User: The surface this nanobody covers is an acidic, largely helical patch with a few exposed hydrophobic side chains, on a PIN domain-containing protein from Bacillota.

Target: MEYISSDTNVWIDFSVIGRTELPFRLPYTYIMNSDAIDDELLSPVGLCSELLRCGLVSVDLTIEEFDLAEEFGPRYPQLSIYDRIALAIAKVRKIVLLTGDGALRKAAKCESTLRRRQLQRLP

Starting nanobody: QVQLQESGGGLVQAGGSLRLSCAASGRTSSLYVMGWFRQAPGKEREFVATIKWLTEKTYYTDSVKGRFTISRDNAKNTVYLQMNSLKPDDTAVYYCAATYIPPSEATNEDDFEYWGQGTQVTVSS

The predicted pose of the binder on its target:
Amino acid sequence: MEYISSDTNVWIDFSVIGRTELPFRLPYTYIMNSDAIDDELLSPVGLCSELLRCGLVSVDLTIEEFDLAEEFGPRYPQLSIYDRIALAIAKVRKIVLLTGDGALRKAAKCESTLRRRQLQRLP
Amino acid sequence: QVQLQESGGGLVQAGGSLRLSCAASGRTSSLYVMGWFRQAPGKEREFVATIKWLTEKTYYTDSVKGRFTISRDNAKNTVYLQMNSLKPDDTAVYYCAATYIPPSEATNEDDFEYWGQGTQVTVSS
Repeated sequence: MEYISSDTNVWIDFSVIGRTELPFRLPYTYIMNSDAIDDELLSPVGLCSELLRCGLVSVDLTIEEFDLAEEFGPRYPQLSIYDRIALAIAKVRKIVLLTGDGALRKAAKCESTLRRRQLQRLP
Repeated sequence: QVQLQESGGGLVQAGGSLRLSCAASGRTSSLYVMGWFRQAPGKEREFVATIKWLTEKTYYTDSVKGRFTISRDNAKNTVYLQMNSLKPDDTAVYYCAATYIPPSEATNEDDFEYWGQGTQVTVSS
């Protein structure tokens, strides 16, 4: 099972086109931190519950991830706390970070974290 | 193991202000939530205000919204409760609380693992 840490914008983009199910047809498990889910997937109404039903996995931070997200603050002041959390998860768990955000991709490169801008072509 | 030490309580006239502090010592890295509960004489302990450490998201009980402000100082491992426009009904022992376990809304006392000794706040009319 291949795990992917994702930022929020991916899910908003798929919600805008009405195809939130498409990423879940790929052989990946998408994870996000519980606070990021609760705080950033508020709109449109129902997006959070739909994503969880489709298989989005909510995770809590480990101590190492928490501490790393705090370290990323001064290091990457342009990143939101939620982006820093997604990066910390990807780095500590050694999983791919899915993001379309240039600043987050640059930070991931600096941290030697695997990155993906786009999902593979969906069936 | 975390030790929590409250300070800043005392006697104040109605309409006045106090600032409570809670300093955390010991293993303080990765504390998920810190905050304040209070217990008035003859009543059960109740939620007042909490703050999530990383995101700084805050929660307040309705009776203190607009009057109390919770904040944190990451460098000092300290949370503050600025209490303005104090009323006699705010008279209570105020307890600092903290947890490493991520509660959903951070307002239920059962979710908190560590507690301070409490500091008395008395608001006279």

How do they meet?

Expert: Binder W53 and L54 rest on target F66, while binder K52 and K57 form salt bridges with target D35 and D39. Every verdict on binding comes from a predicted score, and the structures too are computed, not measured.

User: What about the binder replacements L31F/Y32I/K57R? L31 grazes target F66, Y32 meets target D35 and F66, and K57 pairs with target D39.

Expert: Predicted affinity is lower than at the start. No reliable pose emerges, so contacts cannot explain why.

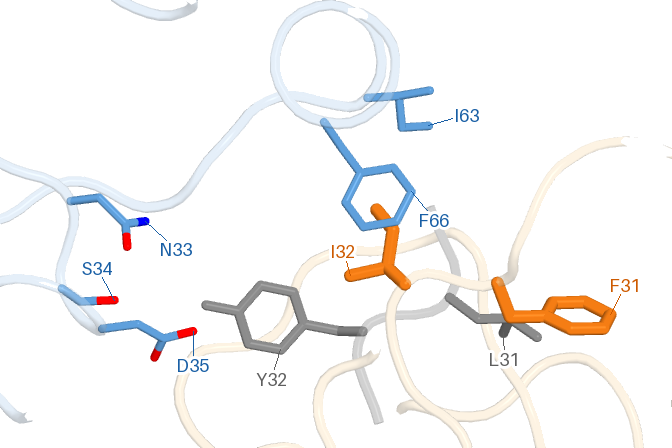
Y32I and L31F near target D35 and F66, with old side chains gray, new ones orange and target residues blue. Here and below, any dashes link polar atoms that lie close in one sampled model; the description keeps to bonds found in a majority of the models.

User: And S30G/P102G/E109A/D110E? S30 touches target I63 and F66 and hydrogen-bonds to target D67. P102 rests on target D60, and the others lack stable contacts.

Expert: This candidate is favored by the calculation and becomes the current lead. G30 only brushes the target, G102 loses its contact, and binder S104 gains a hydrogen bond to target D38. Glycine may ease crowding, though no replacement is isolated.

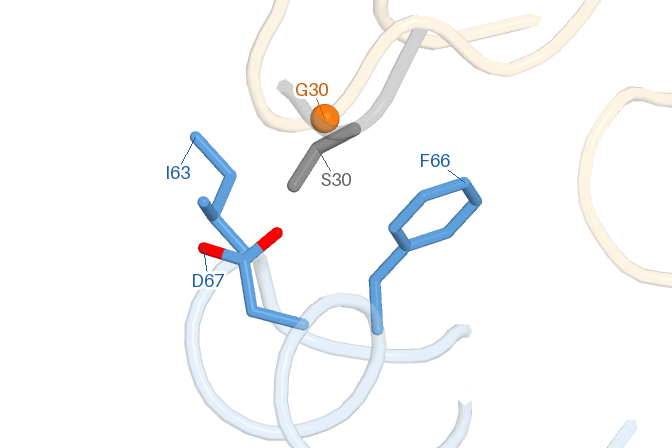
S30G beside target I63, F66 and D67.

User: How does Y32F/K52R/L54I/S104T fare? Y32 and K52 engage target D35, L54 nestles among target F66, I81 and I85, and S104 bonds to target D38.

Expert: It is far inferior by the score and cannot be placed reliably. Even conservative replacements may disrupt the fit when combined.

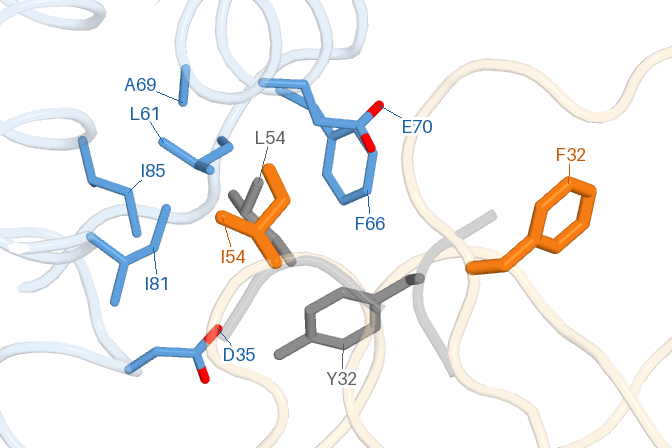
L54I and Y32F overlaid on the earlier pose, near target D35, F66 and I81.

User: What of I101T/P103N/D111S, where none of the old residues holds a lasting contact?

Expert: Predicted affinity is higher, making this the current lead. T101 hydrogen-bonds to the backbone of target L61, while binder S104 loses its bond. Threonine's hydroxyl plausibly helps, but its companions may contribute.

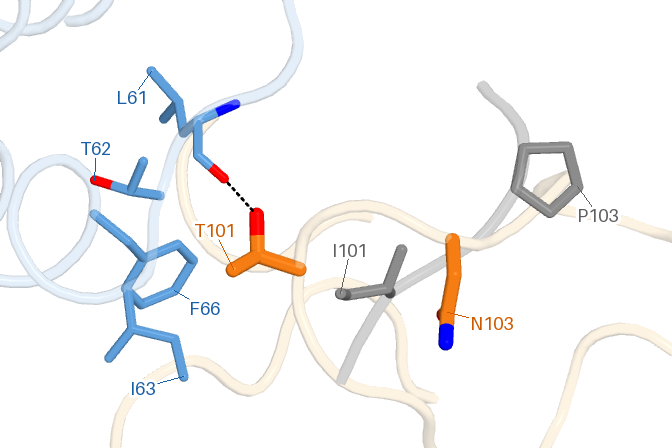
I101T and P103N with target L61, I63 and F66.

User: And T55S? T55 lies against target I81 and Y82.

Expert: That is computed to be unfavorable. Serine keeps only target Y82, suggesting that threonine's methyl supplies useful packing.

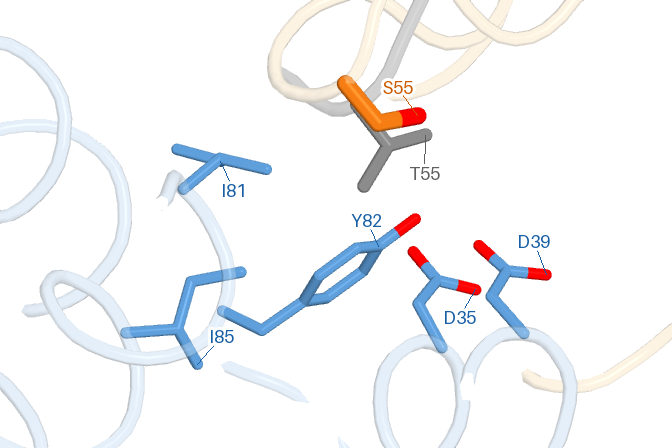
T55S near target I81 and Y82.

User: What about Y32N/W53S/T55S? Y32 hydrogen-bonds to target D35, W53 covers target F66, and T55 meets target I81 and Y82.

Expert: The score is about level, so the current lead stays. N32 touches target F66, S53 skims target F66 and E70, and S55 retains target Y82. The contacts do not explain why these losses are tolerated.

Before that comparison is taken as a guide to position 32, it needs setting beside S29A/G30I/Y32F, which precedes it in the series.

User: What does S29A/G30I/Y32F do? S29 and Y32 hydrogen-bond to target D67 and D35 respectively, and G30 grazes target F66 and D67.

Expert: It is strongly disfavored by the calculation. Both bonds vanish, I30 presses on target I63, F66 and D67, and F32 meets target L61 and F66. Lost hydroxyls or added bulk could be responsible.

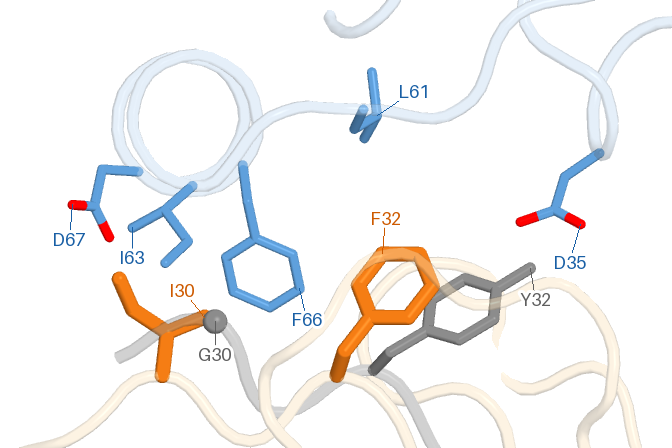
Y32F and G30I near target D35, F66 and D67.

User: Returning to Y32N/W53S/T55S, does it also give up the bond to target D35?

Expert: It does, so its level score suggests that this bond is not essential in every setting.

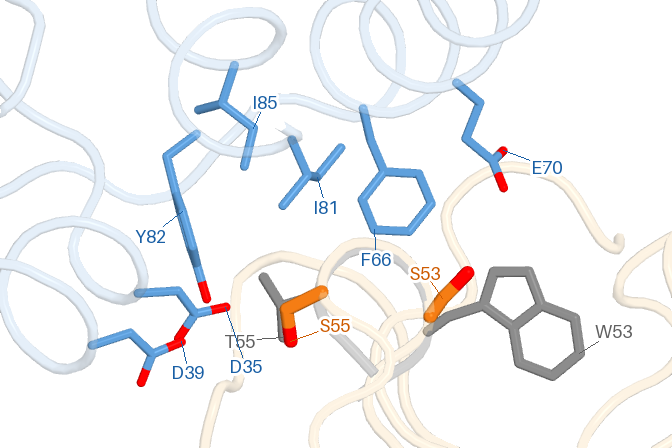
T55S and W53S near target F66, E70 and Y82.

User: And E113A, at a position with no stable target contact?

Expert: Predicted affinity is essentially unchanged, and the replacement is not kept. Alanine makes no lasting contact either.

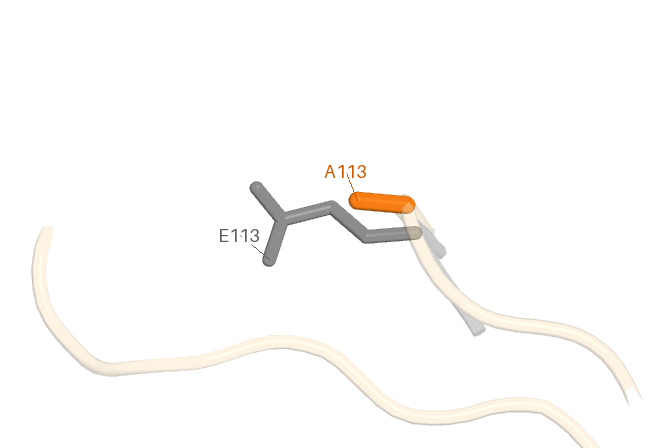
E113A, with no target residue close enough to draw.

User: What happens with W53D, replacing the ring on target F66?

Expert: It is inferior by the score. Aspartate still touches target F66, and binder K57 gains packing on target D39, but D53 sits near target E70, which probably repels it.

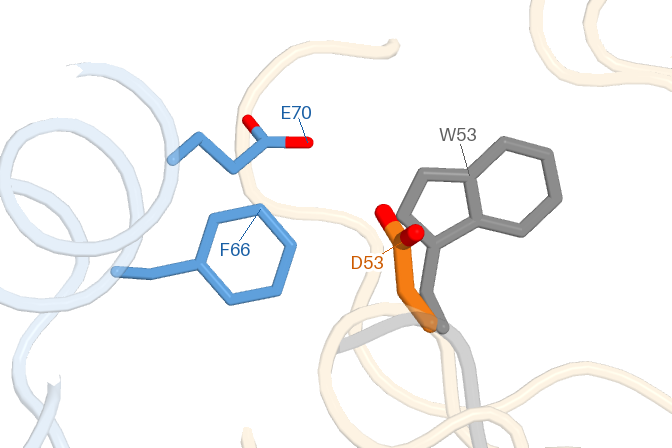
W53D beside target F66 and E70.

User: And R27L/W53M/T101W/G102L? R27 and G102 brush target I63 and D60, W53 covers target F66, and T101 bonds to target L61.

Expert: Predicted affinity is much lower, with no dependable pose. Bulky residues in CDR3 may not fit, though the cause is unresolved.

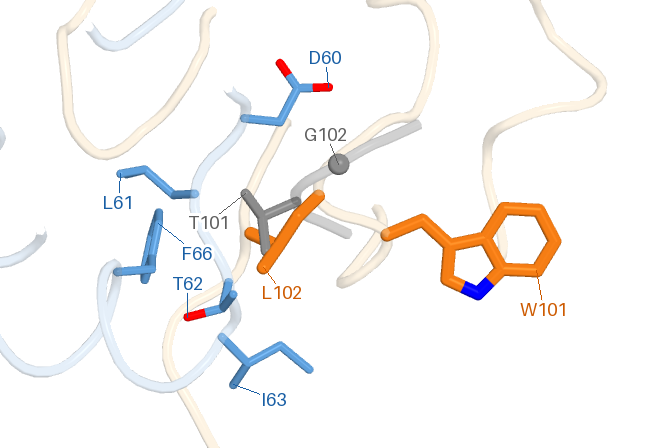
G102L and T101W near target D60, L61 and I63.

User: What about L54I alone? L54 contacts target F66, E70, I81 and I85.

Expert: The calculation disfavors it. Isoleucine keeps the rest but misses target I85, probably because it branches closer to the backbone.

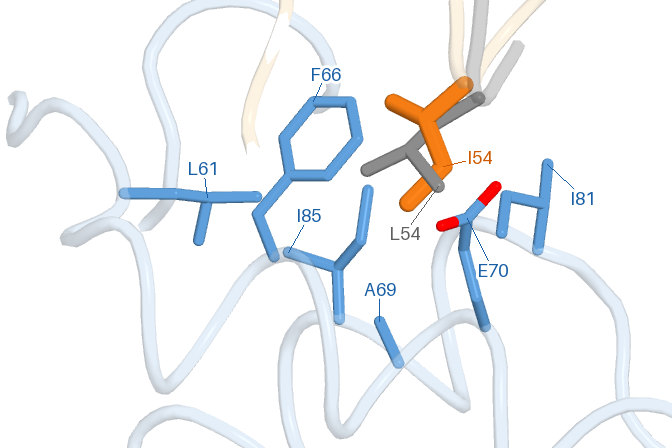
L54I among target F66, I81 and I85.

User: And G30R/L31R/Y32L? G30 and L31 graze target F66, while Y32 bonds to target D35.

Expert: This is computed to be unfavorable. The pose shifts, with binder R31, K52 and R72 forming salt bridges to target D38, D39 and E70. L32 disengages and binder L54 leaves target E70, so the new charge pairs apparently cannot offset the altered fit.

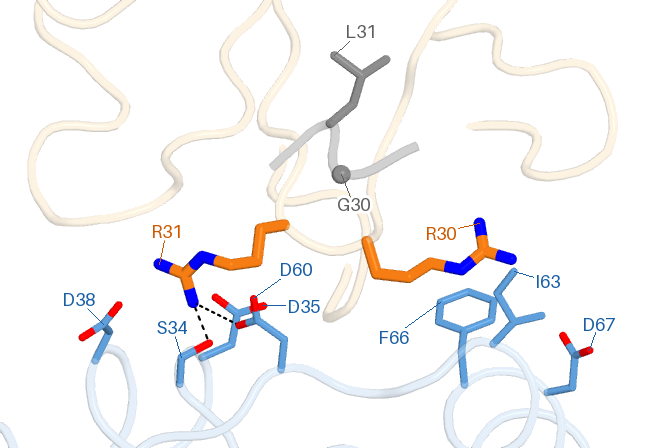
G30R and L31R near target D38, D60 and F66, with the old binder overlaid on the new pose.

User: How about R27I/S29D/G102N? R27 skims target I63, S29 bonds to target D67, and G102 skims target D60.

Expert: Predicted affinity is lower. N102 hydrogen-bonds to target D60 and binder R72 pairs with target E70, but I27 loses contact and D29 faces target D67. That repulsion may outweigh the gains.

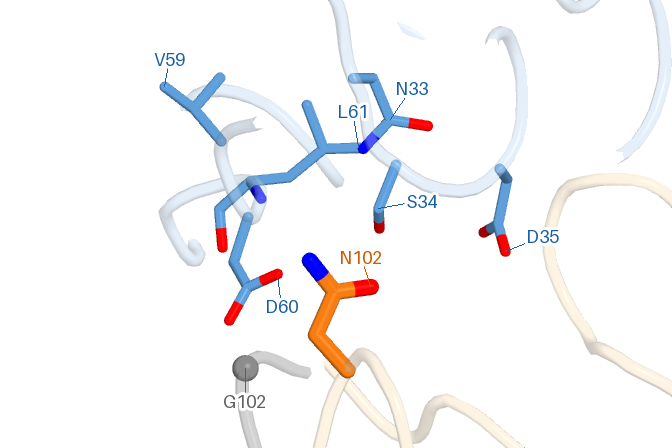
G102N near target D60 and L61.

User: And S29K/Y32F/L54F? S29 and Y32 bond to target D67 and D35, and L54 sits among target F66, I81 and I85.

Expert: By the score it is far inferior, and its placement is uncertain. Lost hydrogen bonds or an oversized ring at 54 might contribute.

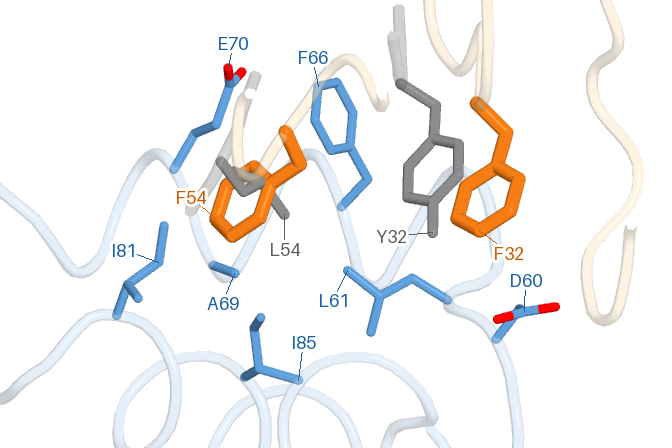
L54F and Y32F near target F66, I81 and I85.

User: What does T99N do? T99 has no persistent target contact.

Expert: It is computed to be favorable and joins the current lead. Asparagine has no persistent contact either, so the interface offers no direct explanation.

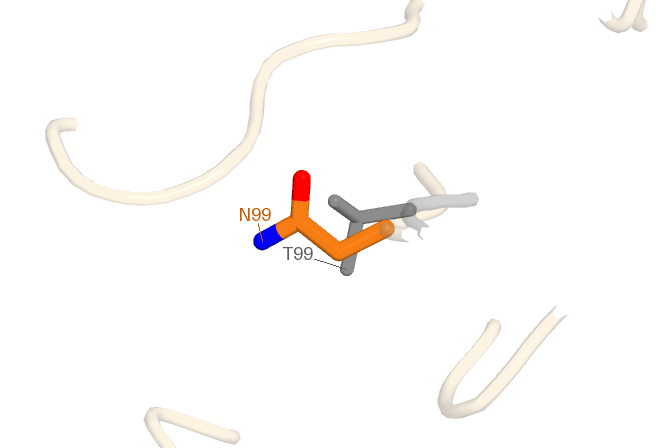
T99N, with no target residue within drawing distance.

User: And G30L? G30 lightly touches target I63, F66 and D67.

Expert: The calculation strongly disfavors it. Leucine reaches target L61 and F66, but binder S29 and T101 lose their hydrogen bonds, suggesting that its bulk displaces them.

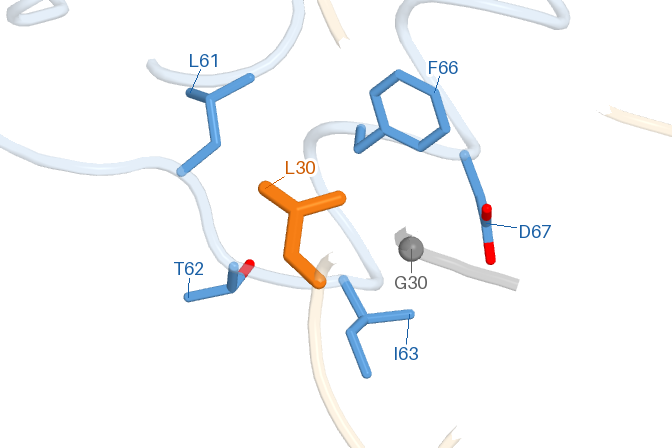
G30L near target L61, F66 and D67.

User: What about G30F, replacing the same lightly touching glycine?

Expert: Predicted affinity is far lower. Phenylalanine rests on target I63, while binder W53 leaves target F66 and binder T101 leaves target L61 and I63. Crowding again seems likely.

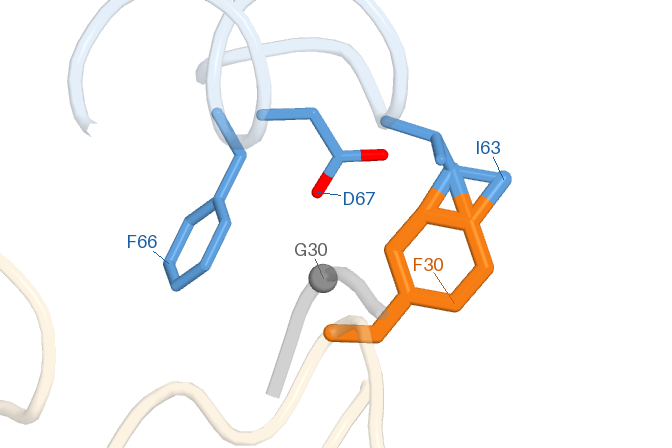
G30F beside target I63, F66 and D67.

User: Which candidate is best overall?

Expert: The one carrying S30G/T99N/I101T/P102G/P103N/E109A/D110E/D111S. It is far superior to the start by the score, with a moderately confident predicted interface.

Sequence: QVQLQESGGGLVQAGGSLRLSCAASGRTSGLYVMGWFRQAPGKEREFVATIKWLTEKTYYTDSVKGRFTISRDNAKNTVYLQMNSLKPDDTAVYYCAANYTGNSEATNAESFEYWGQGTQVTVSS

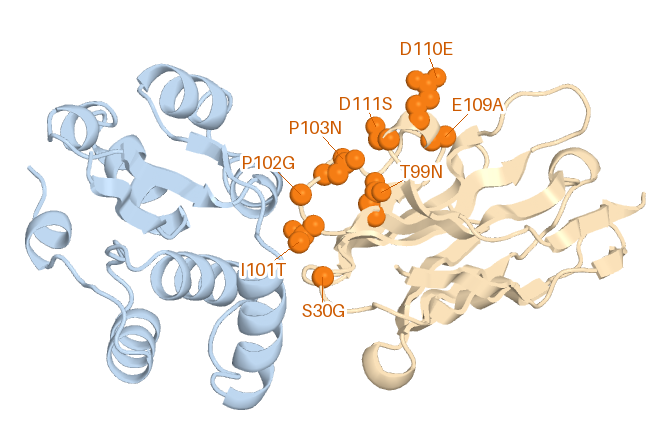
The final complex, with the target pale blue, the binder pale orange and replaced side chains as orange spheres.

User: What does this target want from a binder?

Expert: The predictions favor a closely fitted hydrophobic center: binder L54 against target F66, I81 and I85, flanked by binder W53 and T55. Around it they favor polar partners, with binder S29 at target D67, Y32 and K52 at target D35, K57 at target D39, and T101 at the backbone of target L61. Most of these are not tested singly, and binder positions 32, 53 and 55 tolerate one joint change to smaller polar residues.

The predictions also favor keeping binder position 30 tiny, and avoiding isoleucine at 54 and acidic side chains facing target E70 or, probably, target D67.